# Substitutions in a minibinder against an Actinomycetes Aha1-like domain

The surface covered by the binder was a largely hydrophobic patch of the target, where helices met a few strand residues and an extended loop rich in glycine and proline. The target was the Activator of Hsp90 ATPase homologue 1/2-like C-terminal domain-containing protein from Actinomycetes, and the binder was a helical miniprotein of 94 residues.

Target sequence: MTDDLTTIELDHFYPHPPEKVWQALTTPDLFARWLMPATGFAPVPGTEFRMRAQPMPGVGFSGKVRGIVLEAIAPKRLSMTWNDAESEIETGWVITWQLEPEGTGTRVLFSHSGFDPDDEGSQQVRAIMSKGWAGIATGLGAVAGAV

Starting binder sequence: SRERRRRLRAIVDGAGGTAEGMLAAYRAVNAELSDASDDEIKEGLTLLYEEFARFLDRLREENADNVGEHVPVFASFGQMFWMIAFLLLRVRRR

In silico complex, binder last:
Amino acid sequence: MTDDLTTIELDHFYPHPPEKVWQALTTPDLFARWLMPATGFAPVPGTEFRMRAQPMPGVGFSGKVRGIVLEAIAPKRLSMTWNDAESEIETGWVITWQLEPEGTGTRVLFSHSGFDPDDEGSQQVRAIMSKGWAGIATGLGAVAGAV
Amino acid sequence: SRERRRRLRAIVDGAGGTAEGMLAAYRAVNAELSDASDDEIKEGLTLLYEEFARFLDRLREENADNVGEHVPVFASFGQMFWMIAFLLLRVRRR
């Protein structure tokens, strides 16, 4: 892991074959269990899909996330964009899972890019998202094991 | 206001270290911020984030060998981190 202020990088080993990890990443019913419900998702570049996070209506956050699949190379690599579906402001975020066979298991090299290294607010958001991803990565392993 | 800041702190401190308490804190912060200034929204979301992060750290540490029973909690709170991050980014730009 490098200290790249534009990017969150996580490295997790899962004792499951890459095909099981891939199913957990790309099957909507499984994806909903470790991350959030999605509609319209397919692991096909260019696919636009929606996800529903917890809303906070009092401050105007609907919870609706708009995503676009950038790369989908089964069972090796999935990347996508995420934006607030109800905001015209784009995050510039790219989220990537790279799966590498390791023994009988899988090493997942995770990245989330798009943070501004020179902006304090962006760095606060990077810290928040890093904590969120660490927790979610724990859940991904459990779901992949049950495939 | 200074009074709102005290109420936000009391809400978050009262969460009690349980998933149920954290969700109650989330809903109460949502209500408290409904007519708040941008600075107050940022402060309230930051307090909520810090409490959620401490709760998740404890959950992982205490359940390292039994994570499967807690997958829904990790997912729910991960979603809340996404929301908080989106809102902090949006409020900063307002």

All complexes were modelled, and every binding outcome was predicted from those models rather than measured. The binder's fourth helix made most of the contacts, while its second helix lay along the target loop from Gln54 to Val59 and its third faced target Gln124 to Lys131. Each candidate was built on and compared with the current lead, initially the starting design.

## Candidate 1: Trp82Arg/Leu87Met

The Trp82Arg/Leu87Met pair was predicted to destabilize the complex. Binder Trp82, on the fourth helix, had sat among target Met36, Trp82, Met129, Trp133 and Ile136. Arginine reached target Leu35 but lost Trp133 and Ile136, and binder Met87 lacked leucine's contact with target Met56. Placing a charge in a nonpolar pocket was a plausible cost, although the two substitutions were not separated. Neither was kept.

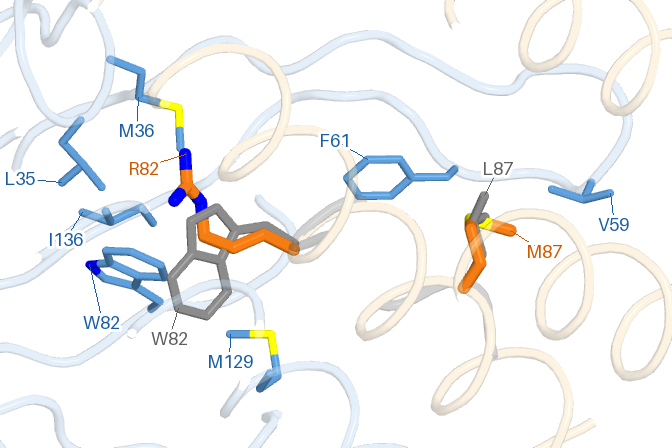
Trp82Arg/Leu87Met, with old side chains in gray, new ones in orange and target residues, including Met36, Phe61 and Trp82, in blue. Here and below, any dashes link polar atoms that lie close in one sampled model; the discussion ignores those that don't recur across predictions.

## Candidate 2: Trp82Phe

With Trp82Phe, predicted binding was greatly improved. Phenylalanine retained all of tryptophan's partners and added target Leu35 and Gly132. Nearby, binder Ile84 gained target Ile128, and binder Phe86 exchanged target Thr91 for Val65. The smaller, wholly nonpolar ring probably fitted the pocket more easily and let the helix settle against it. This candidate became the current lead.

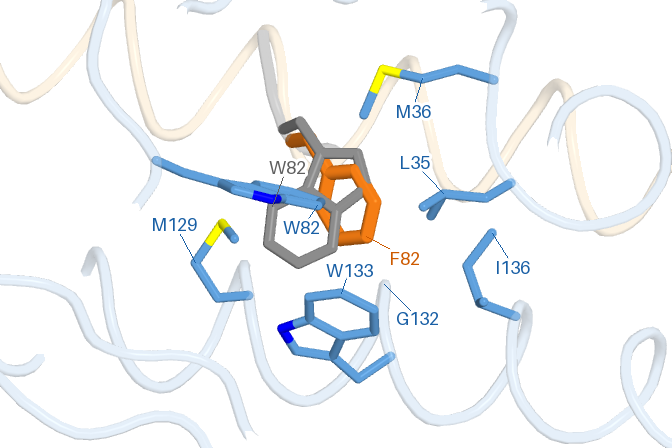
Trp82Phe among target Leu35, Met36, Trp82, Met129, Gly132, Trp133 and Ile136.

## Candidate 3: Asp57Gly/Met83Ala

Together, Asp57Gly/Met83Ala were predicted to stabilize the complex. Glycine removed a salt bridge from the third helix to target Lys131. On the fourth helix, alanine kept methionine's contact with target Phe61 but left Gln54, which now formed a hydrogen bond with binder Ser76. Binder Asn30 also gained a hydrogen bond to the backbone of target Val59. A shorter residue 83 may have made room for the target loop, but this pair alone could not assign the credit. Both substitutions were carried forward.

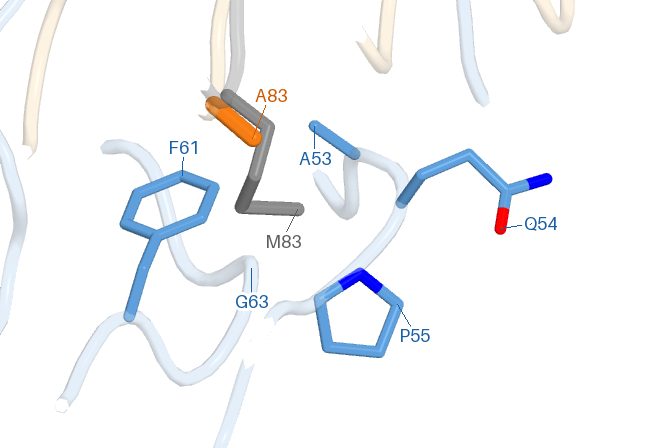
Met83Ala beside target Ala53, Gln54, Pro55 and Phe61.

## Candidate 4: Gln79Phe/Leu88Tyr

Gln79Phe/Leu88Tyr sharply reduced predicted binding. Binder Gln79, on the fourth helix, had formed hydrogen bonds to the backbone of target Leu35 and Gln54. Phenylalanine, whose side chain cannot make such bonds, touched only target Ala53. Binder Leu88 had rested against target Gln124, whereas tyrosine merely grazed Gly121. The binder also shifted, losing hydrogen bonds made by its Asn30 and Thr46. Lost polar anchoring, added bulk or both could have been responsible, and the pair was discarded.

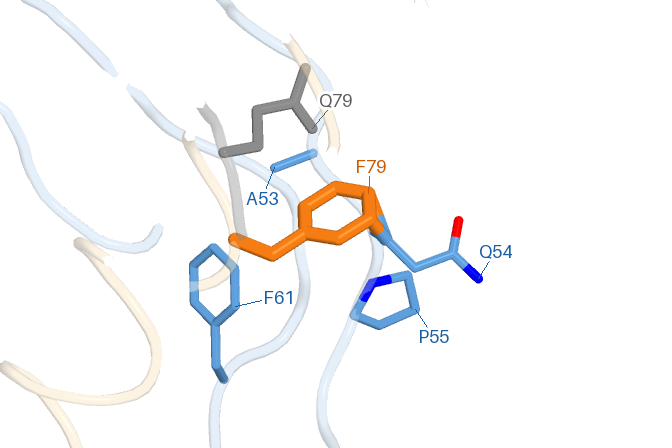
Gln79Phe near target Ala53, Gln54, Pro55 and Phe61, with the old binder superimposed on the new pose.

## Candidate 5: Arg92Tyr

After Arg92Tyr, predicted binding was essentially unchanged. Near the end of the fourth helix, arginine had formed a salt bridge with target Asp119 and touched Gly121 and Ser122. Tyrosine kept Gly121 and lay against target Gln124, with which it formed a hydrogen bond. One polar interaction apparently compensated for the other, and the current lead kept arginine.

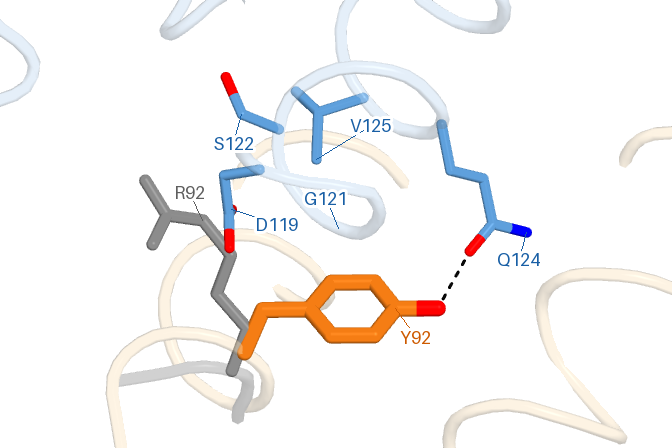
Arg92Tyr with target Asp119, Gly121, Ser122, Gln124 and Val125.

## Candidate 6: Gly57Asp

The reversion Gly57Asp left predicted binding about the same. Glycine had made no lasting contact, whereas aspartate restored the salt bridge to target Lys131, which binder Ala53 also touched again. Surface salt bridges often yield little because both charges are already well solvated. The result pointed to Met83Ala as the source of the gain in candidate 3. Gly57 stayed.

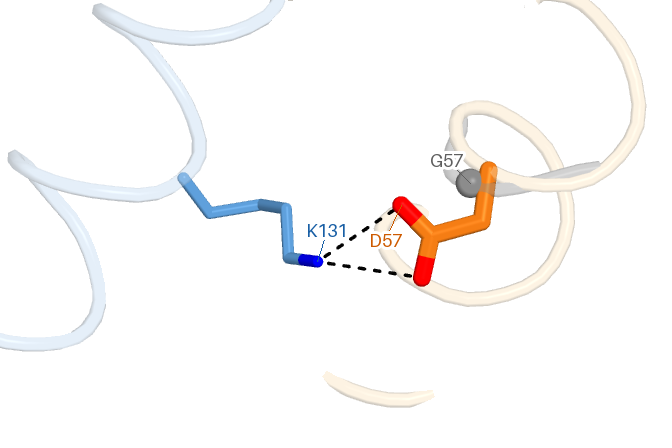
Gly57Asp opposite target Lys131.

## Candidate 7: Phe82Trp

Phe82Trp was predicted to destabilize the complex strongly. Tryptophan touched the same target residues as phenylalanine, plus Ile136, so its own contacts did not explain the penalty. However, binder Asn30 lost its hydrogen bond to target Val59, suggesting that the larger ring disturbed the fit elsewhere. The outcome mirrored candidate 2, and Phe82 was retained.

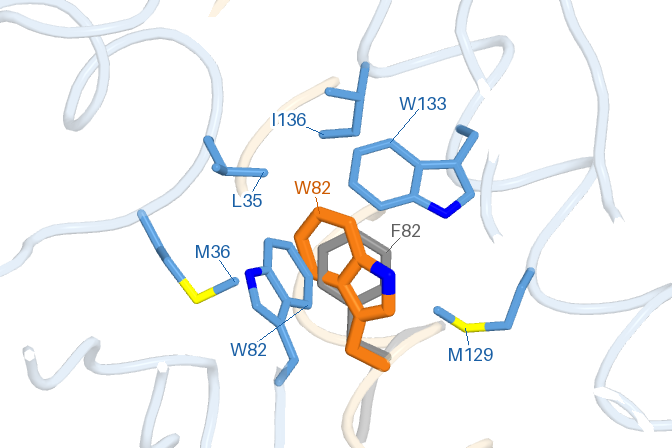
Phe82Trp surrounded by target Leu35, Met36, Trp82, Met129, Trp133 and Ile136.

## Candidate 8: Leu56Ala

Leu56Ala had no clear effect on predicted binding. This third-helix leucine had only brushed target Lys131 and Gly135, and alanine made no persistent contact. The position seemed too peripheral to matter much, and the substitution was not adopted.

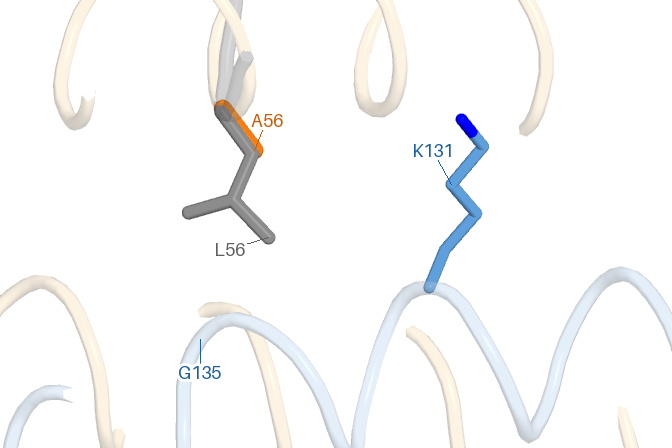
Leu56Ala near target Lys131 and Gly135.

## Candidate 9: Leu89Val

Leu89Val was predicted neither to stabilize nor to destabilize the complex appreciably. From the fourth helix, both side chains reached target Trp93 and Val125, so the shorter aliphatic group appeared sufficient. The current lead kept leucine.

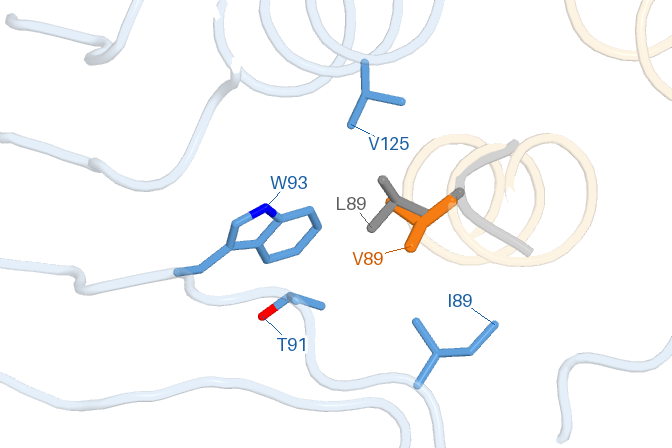
Leu89Val alongside target Ile89, Thr91, Trp93 and Val125.

## Candidate 10: Leu59Phe/Arg92Tyr

The combination Leu59Phe/Arg92Tyr improved predicted binding. Binder Tyr92 again traded the salt bridge with target Asp119 for a hydrogen bond to Gln124, while neither leucine nor phenylalanine at third-helix position 59 consistently touched the target. Because Arg92Tyr alone had been neutral, the gain seemed to require Leu59Phe, by itself or with the tyrosine. Direct contacts did not explain it, although altered packing within the binder might have helped its Phe82 regain target Gly132. Both substitutions entered the current lead.

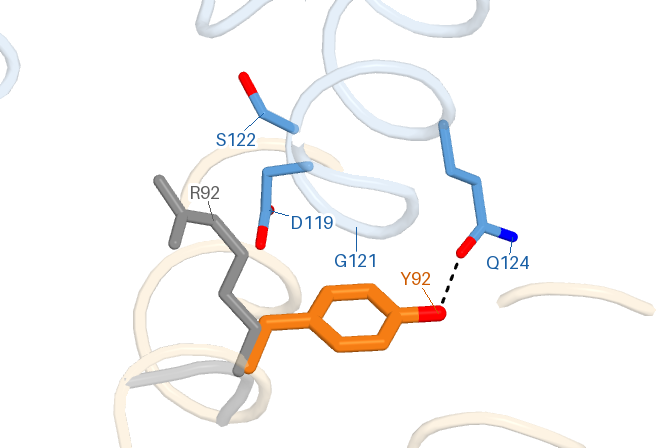
Arg92Tyr facing target Asp119, Gly121, Ser122 and Gln124.

## Candidate 11: Leu87Val

With Leu87Val, predicted binding was effectively unchanged. Leucine had spanned target Met56, Val59, Gly60 and Phe61, whereas valine reached only Val59. Binder Tyr26 meanwhile gained contact with target Gln54. The lost loop contacts were presumably either minor or compensated, and Leu87 remained.

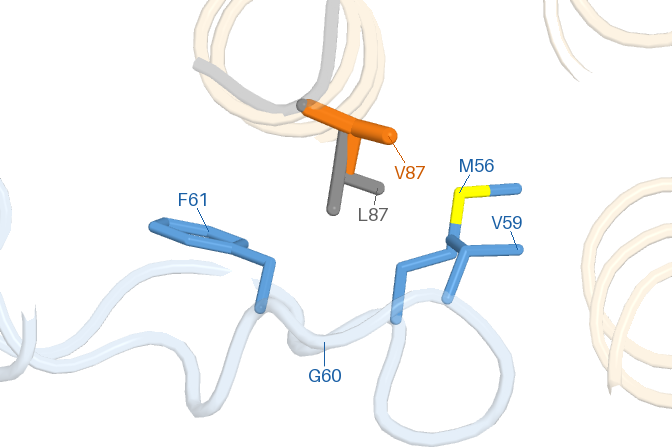
Leu87Val against target Met56, Val59, Gly60 and Phe61.

## Candidate 12: Gly57Asp/Leu87Val

Gly57Asp/Leu87Val made little difference to predicted binding. Aspartate recovered the salt bridge to target Lys131, and valine again kept only target Val59 from leucine's loop contacts. Two individually neutral substitutions were thus neutral together, and neither was carried forward.

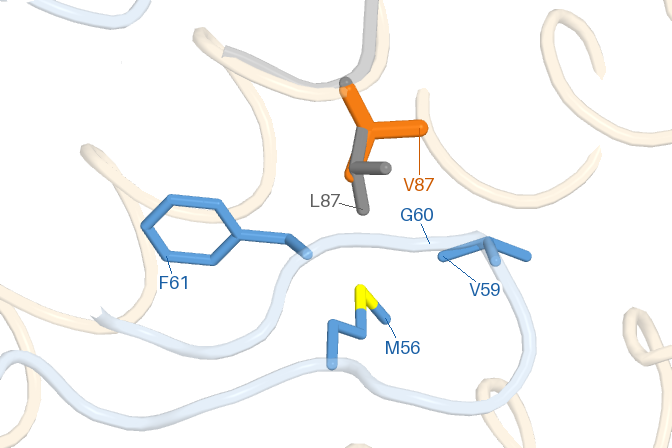
Leu87Val in the double substitution, with target Met56, Val59, Gly60 and Phe61.

## Candidate 13: Gln79Thr

Gln79Thr was predicted to destabilize the complex. Threonine still touched target Met36 but lost the contacts with Ala53 and Gln54 and the hydrogen bonds to the Leu35 and Gln54 backbone. Read alongside candidate 4, this suggested that the site needed both reach and a polar tip, with threonine too short and phenylalanine nonpolar. Glutamine was kept.

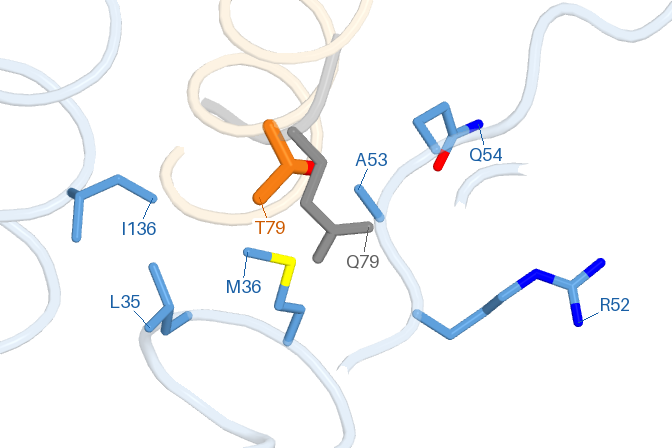
Gln79Thr among target Leu35, Met36, Ala53 and Gln54.

## Candidate 14: Asn30Trp/Tyr92Gln

For Asn30Trp/Tyr92Gln, predicted binding was reduced. On the second helix, Asn30 had touched target Met56 and formed hydrogen bonds to the backbone of Gly58 and Val59, but tryptophan only skimmed Gly60. Neighboring contacts rearranged, and binder Tyr26 lost its hydrogen bond to target Pro55. Binder Gln92 bonded to the backbone of target Gly121 and gave up tyrosine's hold on Gln124. Disruption along the loop was a plausible cause, but neither substitution was tested alone. The current lead stood.

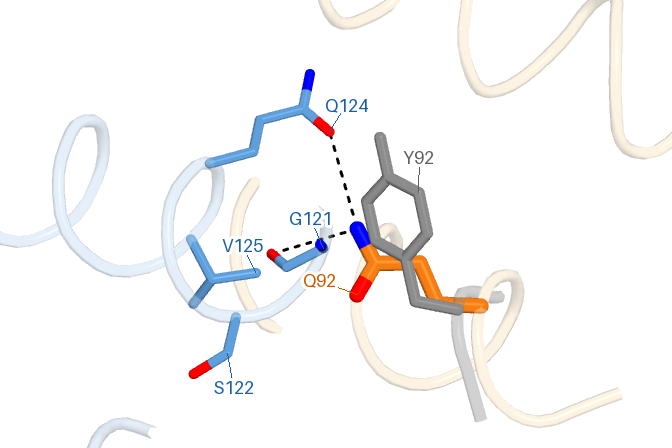
Tyr92Gln beside target Gly121, Ser122, Gln124 and Val125.

## Candidate 15: Gly57Asp

Gly57Asp, now made alone in the presence of binder Phe59 and Tyr92, left predicted binding virtually unchanged. Aspartate once more paired with target Lys131 where glycine had no stable partner, and again brought no evident benefit. It was not retained.

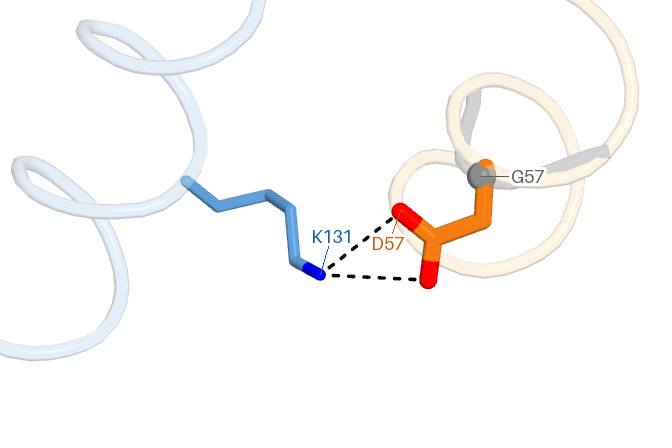
Gly57Asp and target Lys131.

## The final design

Candidate 10 was the best overall, carrying Asp57Gly/Leu59Phe/Trp82Phe/Met83Ala/Arg92Tyr. Its predicted binding was greatly improved over the starting design, and its interface was modelled with confidence.

Final binder sequence: SRERRRRLRAIVDGAGGTAEGMLAAYRAVNAELSDASDDEIKEGLTLLYEEFARFLGRFREENADNVGEHVPVFASFGQMFFAIAFLLLRVYRR

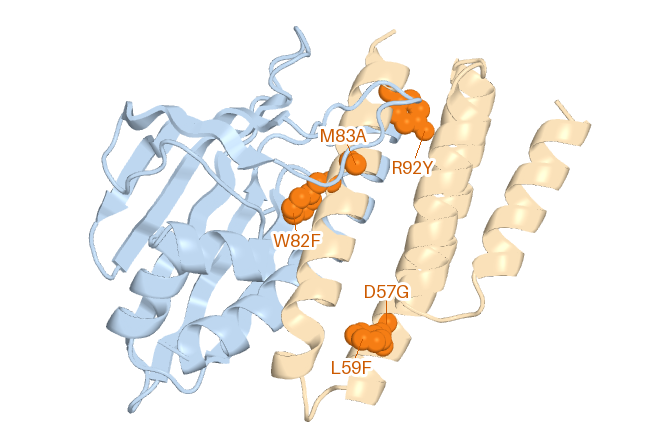
The final complex, with the target in pale blue, the binder in pale orange and side chains that differ from the start as orange spheres.

## What the predictions favored against this target

The predictions favored a closely fitted fourth helix, with phenylalanine at binder position 82 in the pocket lined by target Met36, Trp82, Met129 and Trp133, and a small residue, alanine, at position 83 beside target Phe61. Around this center they favored hydrogen bonds to the target backbone, from glutamine at binder position 79 and, less certainly, asparagine at 30. Binder Tyr26, Phe81 and Phe86 also carried the interface but were never varied. Phenylalanine at 59 with tyrosine at 92 gave a further predicted gain.

Binder positions 56, 87 and 89 tolerated smaller nonpolar side chains, and the salt bridge from position 57 was dispensable. The models argued against tryptophan at 82 and threonine at 79 and, on the weaker evidence of paired substitutions, against a charge at 82 or bulky aromatics at 30, 79 and 88. Overall, predicted binding benefited more from side chains sized to their sites than from added bulk or surface charge pairs.